# A minibinder against a LytR/AlgR family response regulator from Algoriphagus

Target sequence: MDNKKANTSAIHNNLFIRENGCLIKIKIDEIEFINTEDVNLKIYLKSKQYTLRNPVKDLMRKLPENQFKKVHKFYIVNLKNIETIKRTEIKINRVIIPLSRHYYNEISTSIKKQTISRNQIQ

Starting 90-residue binder: MSELEEIVEDIAKALREGDPDALEQAISIFELQTKKKKGPITKEFRAFMREILRKLKAGKIDKKTAEKYAEEIKRRFKEVEKEIEEEEAQ

This is the structural model for those sequences.
């Protein structure tokens, strides 16, 4: 069994985007959320942001399935980086991201298996 | 309340560290979180932070000046917070 599989996995965890004529490598797990309100997408990491001119669908095709979820008309979040989820909002890194009711039901279902329940008798 | 204050602390930290990428991101997050606030004090505060970022990128802010700007940002934010609270009461 060779180590080529591990190298391929490292490549799959990287996204290359074009910003100002340069190709920039982004580690997918470091993306916290994406704002789509402007014609240009803004990709937020912990201490840095990038602007991408492509349609949001082009970006989503390059991201792992089930790791990034739309939570609002203008927001896509990385599930790995969510700190708290409330009925109307999500907290990532100090940013409060609005959460619409439709997407709350979807995200609650997506994380149900990893949610610890305290209600034993009721 | 405390979310905007946390963002302002991130701005102050990035400025003290002389990190223009972190400063720009923290300012952008503040702008994103306050985009619906139209008060003149809040607008001037956003412009003030952008001017500081421009100076930092230009290499015009030493550590002593960065500390002074960080304290001024925190001082001005108290007025911004009051203006936002008044606007939300409308």
């Amino acid at each position: 069994m060779d180590n080529k599989k591990a190298n391929t996995s490292a490549i799959h965890n990287n996204l290359f985007i074009r910003e100002n004529g340069c190709l920039i490598k982004i580690k997918i797990d470091e993306i916290e959320f994406i704002n789509t309100e402007d014609v240009n997408l803004k990709i937020y990491l912990k201490s840095k942001q990038y602007t991408l001119r492509n349609p949001v669908k082009d970006l989503m095709r390059k991201l792992p399935e089930n790791q990034f979820k739309k939570v609002h008309k203008f927001y896509i979040v990385n599930l790995k980086n969510i700190e708290t989820i409330k009925r109307t909002e999500i907290k990532i890194n100090r940013v409060i991201i609005p959460l619409s009711r439709h997407y709350y039901n979807e995200i609650s279902t997506s994380i149900k298996k990893q949610t610890i329940s305290r209600n034993q008798i009721q | 309340m405390s979310e905007l204050e946390e963002i302002v602390e991130d701005i102050a930290k990035a400025l003290r560290e002389g990190d223009p990428d972190a400063l720009e991101q923290a300012i952008s997050i503040f702008e994103l979180q306050t985009k619906k606030k139209k008060g003149p004090i809040t607008k001037e505060f956003r412009a003030f932070m952008r001017e500081i970022l421009r100076k930092l990128k230009a290499g015009k802010i030493d550590k002593k000046t960065a500390e002074k700007y960080a304290e001024e940002i925190k001082r001005r934010f108290k007025e911004v917070e009051k203006e936002i609270e008044e606007e939300e009461a409308q």

The site on this transcription factor spans several strands and loops. Target residues Phe33, Tyr44, Tyr75, Val95 and Ile96 offer hydrophobic surface, Lys48, Lys91 and Arg94 carry positive charge, and Glu32 and Glu37 carry negative charge. The binder meets them with its first two helices and the loop that follows.

All structures here are predictions, and every change in binding is a computed judgment of them, not a measurement. Substitutions are always in the binder, and each variant is compared with the parent sequence, the best design up to that point.

## The second helix

What does lysine in place of Gln33 do? The predicted effect is strongly negative. Gln33 lies against the target's Ile96 and hydrogen-bonds to its backbone. Lysine may be unable to reproduce the amide's bond, though the variant cannot be placed reliably enough to tell.

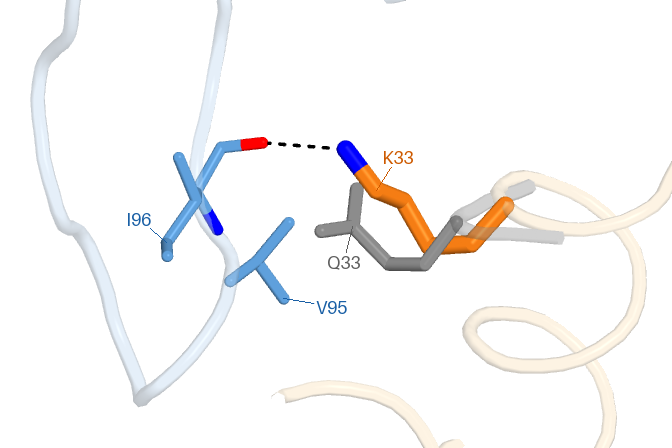
Lysine in place of Gln33 near target Val95 and Ile96, with the old side chain gray, the new one orange and target residues blue. The close-ups each come from a single predicted structure, whose polar contacts are dashed; the text goes by what most predictions agree on, which may be fewer bonds.

What about phenylalanine in place of Ala22, isoleucine in place of Gln25 and leucine in place of Ile29? This variant is predicted to bind far worse. In the parent sequence, Ala22 bonds backbone to backbone with target Ser47, Gln25 bonds to the backbone of target Leu45 and Lys48, and Ile29 touches target Tyr44 and Val95. No dependable complex emerges, but the loss of hydrogen bonding at position 25 is a plausible contributor.

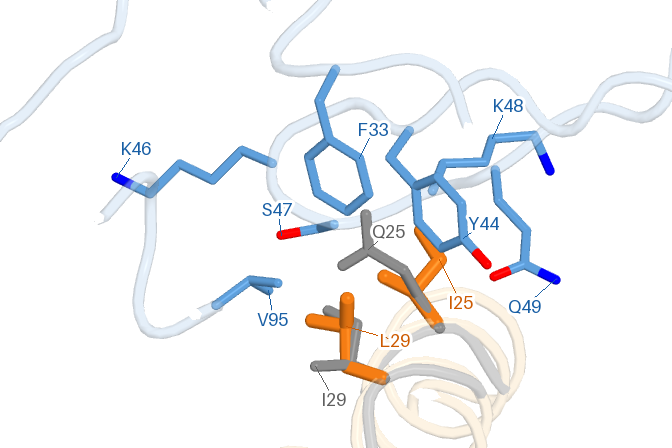
Isoleucine in place of Gln25 and leucine in place of Ile29, overlaid on the parent's pose near target Tyr44, Lys48 and Val95.

How does the binder fare with tyrosine in place of Asp21, threonine in place of Glu24 and glutamine in place of Leu32? The set is predicted to be highly deleterious. Asp21 forms a salt bridge with target Lys48, Glu24 only grazes target Gln49, and Leu32 rests on target Phe33 and Tyr75. The new contacts are uncertain; removing a charge pair and putting a polar group against aromatic rings could both cost.

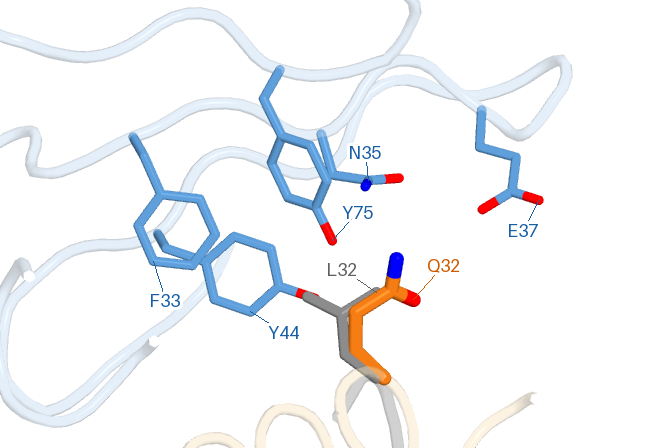
Glutamine in place of Leu32, overlaid on the parent's pose near target Phe33, Tyr44 and Tyr75.

## The first helix, the loop and their neighbors

Does aspartate in place of Glu6 matter? It is predicted to be neutral, and the parent sequence stays. From the first helix, Glu6 forms salt bridges with target Lys91 and Arg94. The shorter aspartate keeps only Arg94, suggesting that the link to Lys91 adds little.

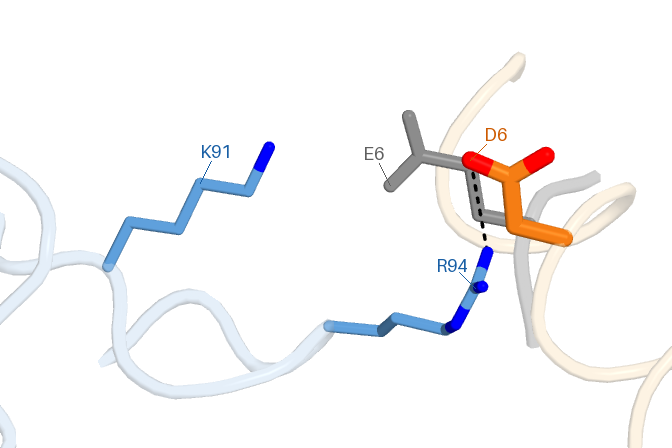
Aspartate in place of Glu6 beside target Lys91 and Arg94.

What follows from serine in place of Glu3, lysine in place of Glu6 and isoleucine in place of Lys35? The predicted effect is negative. Glu3 leans on target Ile96, and Lys35, in the loop, pairs with target Glu37. Although the variant's position is unresolved, neither lysine at 6 nor isoleucine at 35 can keep the original salt bridges, which may explain the decline.

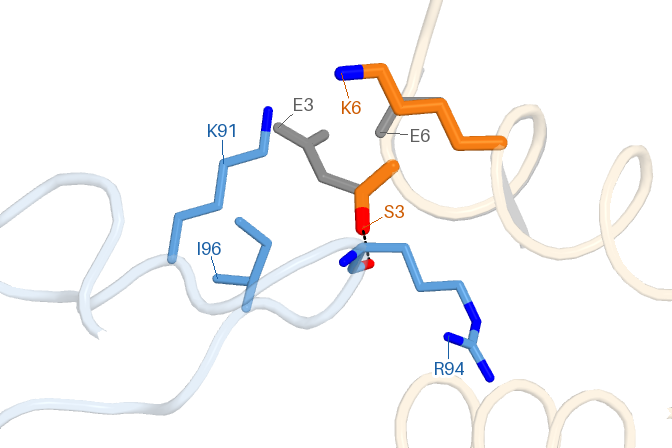
Serine in place of Glu3 and lysine in place of Glu6 near target Lys91, Arg94 and Ile96.

What if tyrosine stands in place of Asp10, Asp21 and Ile29 alike? The variant is predicted to bind much worse. The aspartates pair with target Arg94 and Lys48, respectively, and Ile29 sits against target Tyr44 and Val95. Lost charge or added bulk could be responsible, but there is no trustworthy structure to consult.

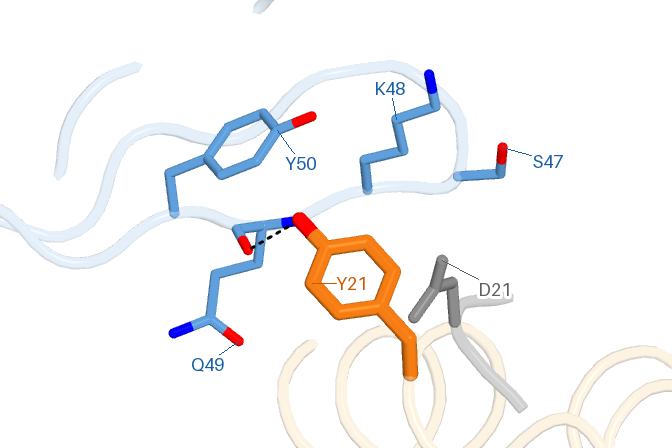
Tyrosine in place of Asp21 near target Ser47, Lys48, Gln49 and Tyr50.

How does glutamate in place of Lys35 fare alone? It is predicted to be harmful. The salt bridge to target Glu37 gives way to a pairing of like charges. Repulsion is a reasonable inference, though the new arrangement is uncertain.

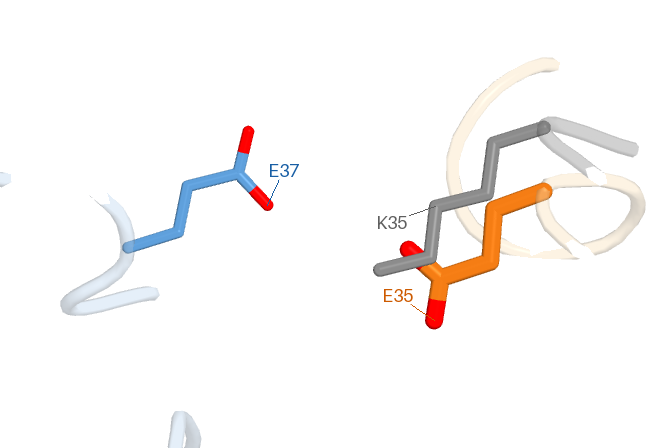
Glutamate in place of Lys35 beside target Glu37.

And glutamine in place of Asp10, glutamate in place of Asp21 and isoleucine in place of Lys35? Here the predicted effect is strongly negative. The original residues form salt bridges with target Arg94, Lys48 and Glu37, in that order. Only position 21 keeps its charge, so weaker electrostatic pairing may be why the model finds no convincing fit.

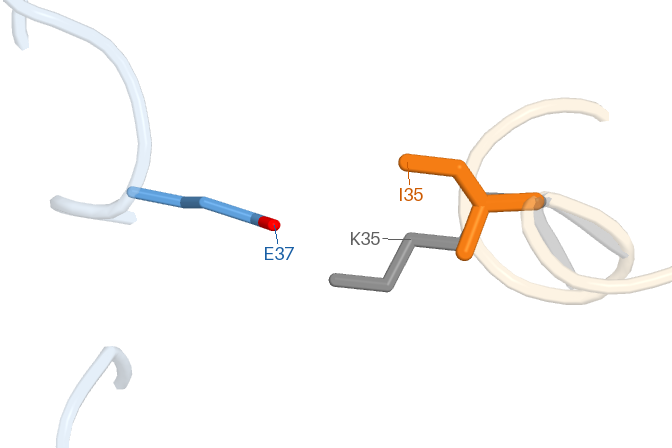
Isoleucine in place of Lys35, overlaid on the parent's pose beside target Glu37.

What comes of lysine in place of Glu6, serine in place of Asp10 and leucine in place of Gln33? This combination is predicted to bind worse. It removes the acids facing target Arg94 and the amide that bonds to the backbone of target Ile96. Either loss could matter, and the variant's own contacts remain unclear.

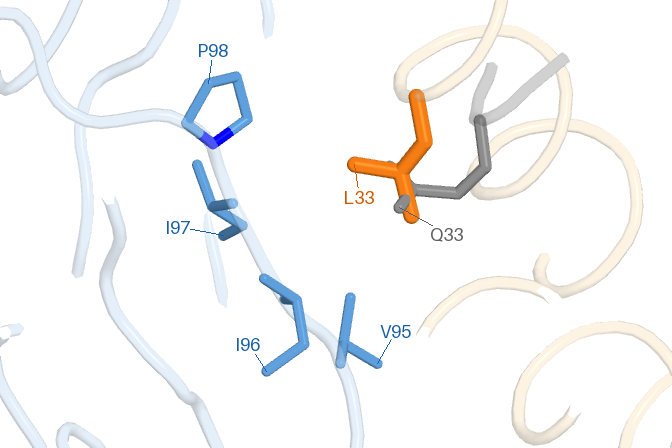
Leucine in place of Gln33 near target Val95, Ile96, Ile97 and Pro98.

## Across both helices

How about aspartate in place of Glu6, glycine in place of Ala22 and glutamate in place of Gln25? Together they are predicted to be very harmful. No reliable placement results, but aspartate at 6 is neutral alone, which points toward the other two. Glycine may loosen the helix beside target Ser47, and glutamate cannot donate hydrogen bonds to the target backbone as Gln25 can.

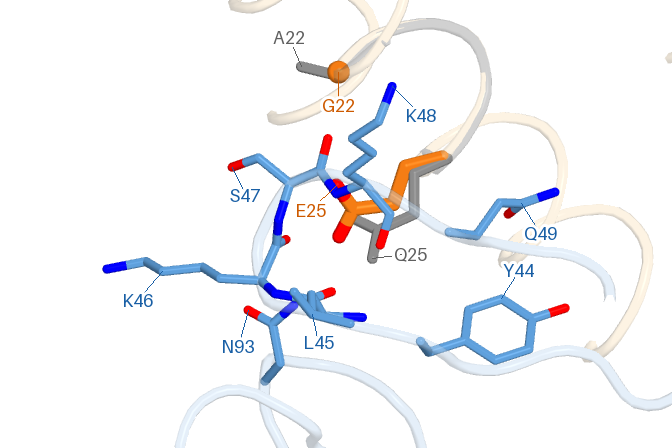
Glutamate in place of Gln25 and glycine in place of Ala22, overlaid on the parent's pose near target Leu45, Ser47 and Lys48.

What happens with lysine in place of Asp10, glycine in place of Glu24 and arginine in place of Gln33? The binder is predicted to bind far worse. A positive charge replaces the partner of target Arg94, glycine enters a helix, and the amide at target Ile96 disappears. With the complex poorly defined, these possible causes cannot be separated.

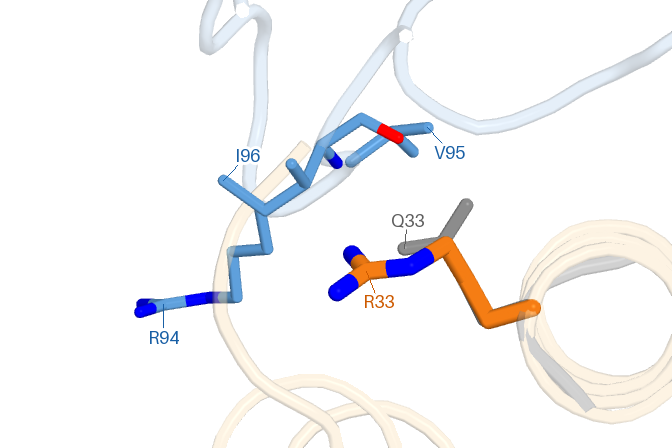
Arginine in place of Gln33, overlaid on the parent's pose near target Arg94, Val95 and Ile96.

What do histidine in place of Glu3, tryptophan in place of Glu6 and serine in place of Asp21 do? The set is predicted to be harmless, with no clear gain, and is not kept. His3 still touches target Ile96, Tryptophan at 6 lies against target Arg94, and Ser21 merely brushes target Ser47 and Lys48. The salt bridges from positions 6 and 21 appear dispensable, unless the new rings compensate.

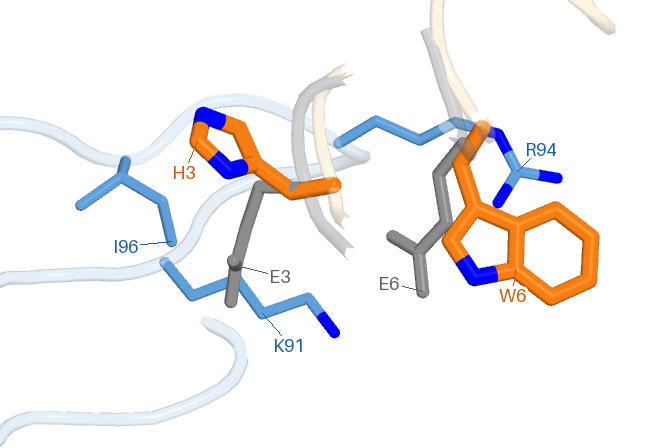
Histidine in place of Glu3 and tryptophan in place of Glu6 near target Lys91, Arg94 and Ile96.

Where do leucine in place of Ile7, aspartate in place of Ser28 and histidine in place of Gln33 lead? Their predicted effect is negative. Ile7 scarcely reaches target Arg94, while Ser28 hydrogen-bonds to target Gln49 and Gln33 to the backbone of target Ile96. Disturbing those bonds is a possible cause, though the new geometry is in doubt.

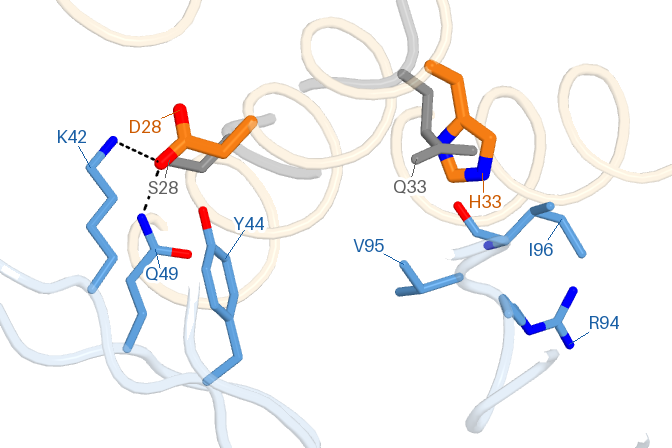
Histidine in place of Gln33 and aspartate in place of Ser28 near target Tyr44, Gln49 and Ile96.

What of methionine in place of Glu6, alanine in place of Leu32 and glutamate in place of Gln33? The variant is predicted to be severely deleterious. It has no well-defined seat on the target. Since position 6 tolerates other substitutions, likelier causes are lost packing against target Phe33 and Tyr75 and the missing amide at target Ile96.

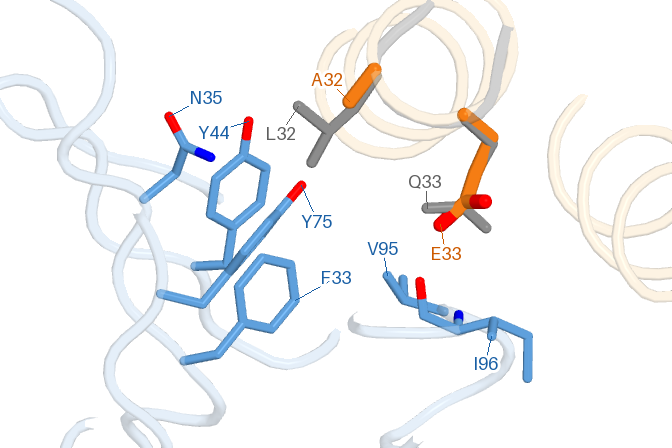
Glutamate in place of Gln33 and alanine in place of Leu32, overlaid on the parent's pose near target Phe33, Tyr75 and Ile96.

## Around the target's Tyr44 and Leu45

What does lysine in place of Gln25 do? The predicted effect is positive, and this variant becomes the parent sequence. Gln25 bonds to the backbone of target Leu45 and Lys48; Lys25 bonds to that of Leu45 and Lys46 and adds a salt bridge with target Glu32. The new charge pair probably helps, as may a hydrogen bond gained between binder Ser28 and target Tyr44.

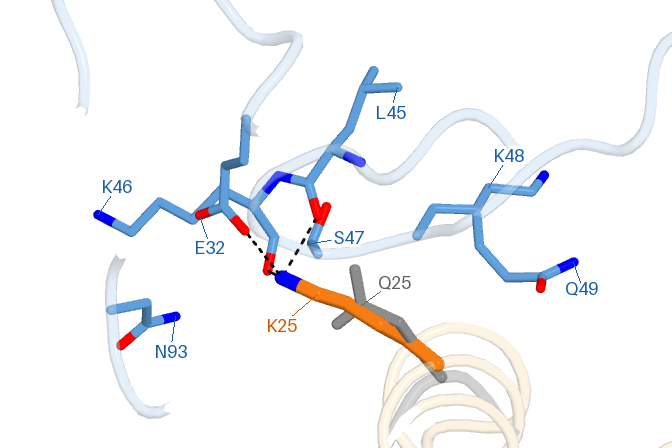
Lysine in place of Gln25 near target Glu32, Leu45, Lys46 and Lys48.

With Lys25 carried forward, how does arginine in place of Ile29 fare? It is predicted to bind far worse. Ile29 packs against target Tyr44 and Val95, whereas the arginine's contacts cannot be established. It sits about one helical turn from Lys25, so the two long, positive side chains may repel or crowd each other.

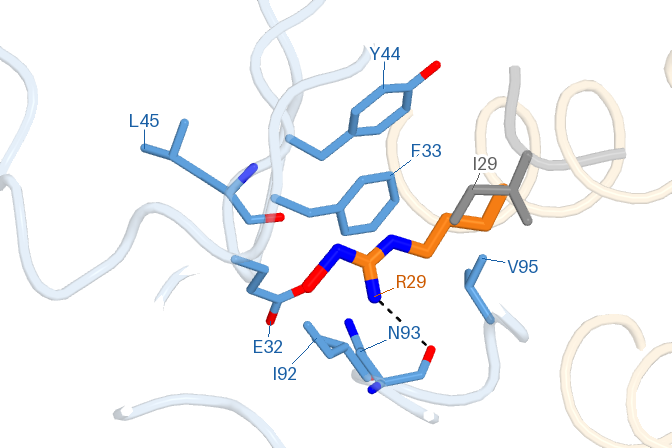
Arginine in place of Ile29 near target Glu32, Tyr44, Asn93 and Val95.

And isoleucine in place of Leu32? This substitution is predicted to be deleterious. Both isomers touch target Phe33 and Tyr44, so the local contacts do not explain it. Elsewhere, Ser28 loses its hydrogen bond to target Tyr44, Ile29 its packing on that ring, and Asp10 its packing against target Arg94. Branching nearer the backbone may shift the helix, costing more than new contacts from binder Ala22 and Lys25 repay.

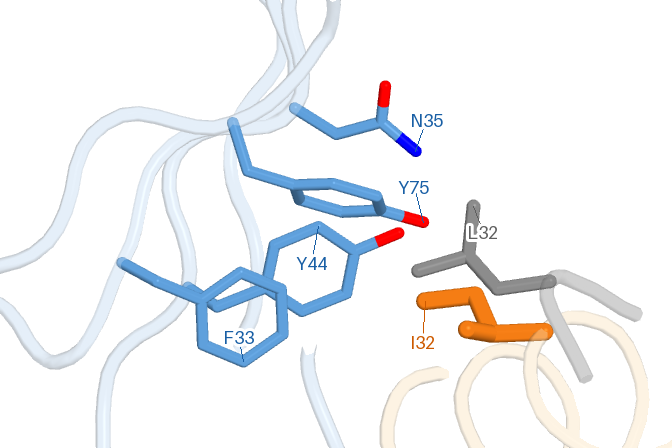
Isoleucine in place of Leu32 near target Phe33, Tyr44 and Tyr75.

What about methionine in place of Ile29? The predicted effect is negative. Methionine keeps the contact with target Val95 but loses target Tyr44, while Lys25 gains contact with target Ser47. Hydrophobic character alone seems insufficient here.

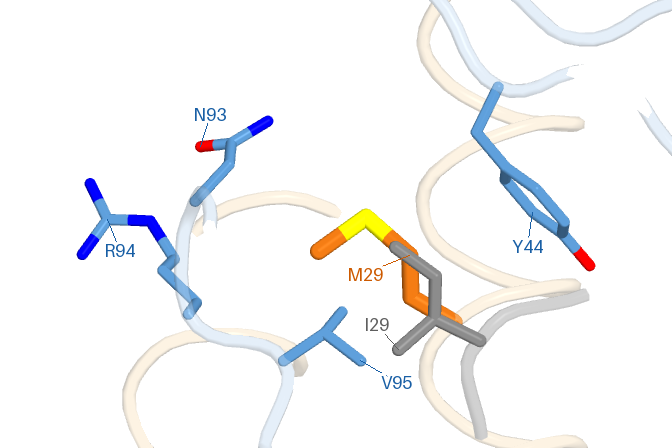
Methionine in place of Ile29 near target Tyr44 and Val95.

What results from arginine in place of Glu3, asparagine in place of Lys25 and arginine in place of Ile29? The variant is predicted to bind far better and becomes the parent sequence. Arg3 extends the contact with target Ile96 to Arg94 and Val95. Asn25 gives up target Glu32 and bonds to the backbone of target Leu45 and Lys48, and Ala22 regains its backbone bond with target Ser47. Arg29 leaves target Tyr44 but keeps Val95, takes over the salt bridge to Glu32, and bonds to the backbone of Leu45 and Asn93. Binder Ser28 loses its hydrogen bond to target Tyr44.

Arginine at 29 is predicted to be very harmful as a lone substitution, so context matters. Plausibly the short, neutral Asn25 clears its path to target Glu32, though the share owed to Arg3 is not isolated.

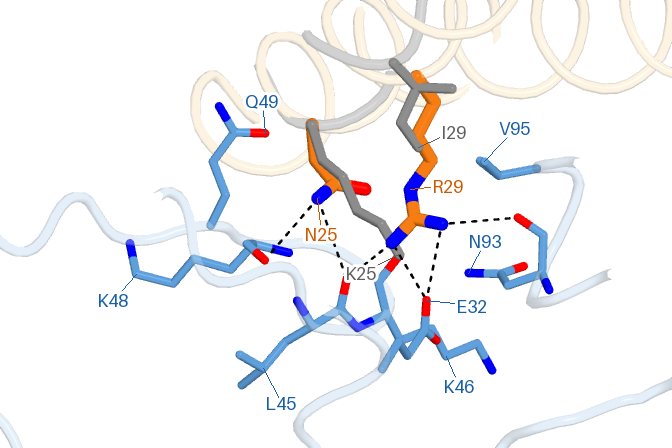
Asparagine in place of Lys25 and arginine in place of Ile29 near target Glu32, Leu45, Asn93 and Val95.

## The whole interface

That last variant is the best overall, predicted to bind far better than the start and modelled with confidence. It differs from the start by Arg3, Asn25 and Arg29.

Final binder: MSRLEEIVEDIAKALREGDPDALENAISRFELQTKKKKGPITKEFRAFMREILRKLKAGKIDKKTAEKYAEEIKRRFKEVEKEIEEEEAQ

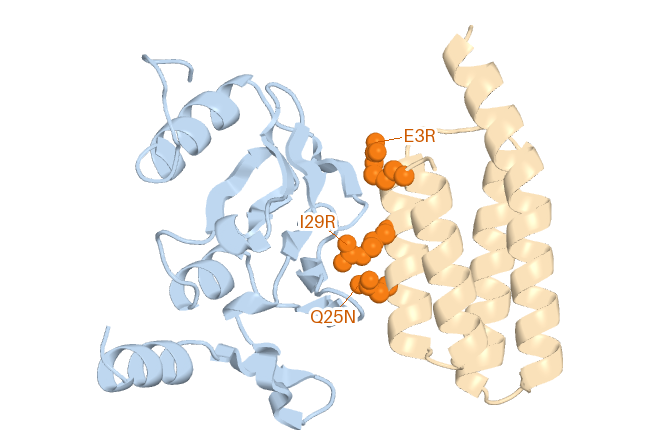
The final complex, with the target pale blue, the binder pale orange and side chains that differ from the start as orange spheres.

The predictions favor a single positive side chain reaching from the second helix to target Glu32, best as Arg29 beside an Asn25 that bonds to the target backbone, in a design that also has Arg3. They favor leucine at 32 against target Phe33 and Tyr44, and lysine at 35 opposite target Glu37. Glutamine at 33 also seems important: every variant replacing it is predicted to bind worse, although only lysine is tried alone.

Position 6 is more forgiving, and position 21 may be. Ala22, Ser28 and Asp10 are sensible to keep, though the evidence comes only from combined substitutions. The predictions argue against Lys25 and Arg29 together, an acid at 35, isoleucine at 32 and methionine at 29, and they caution against side chains at 25 that cannot donate a hydrogen bond.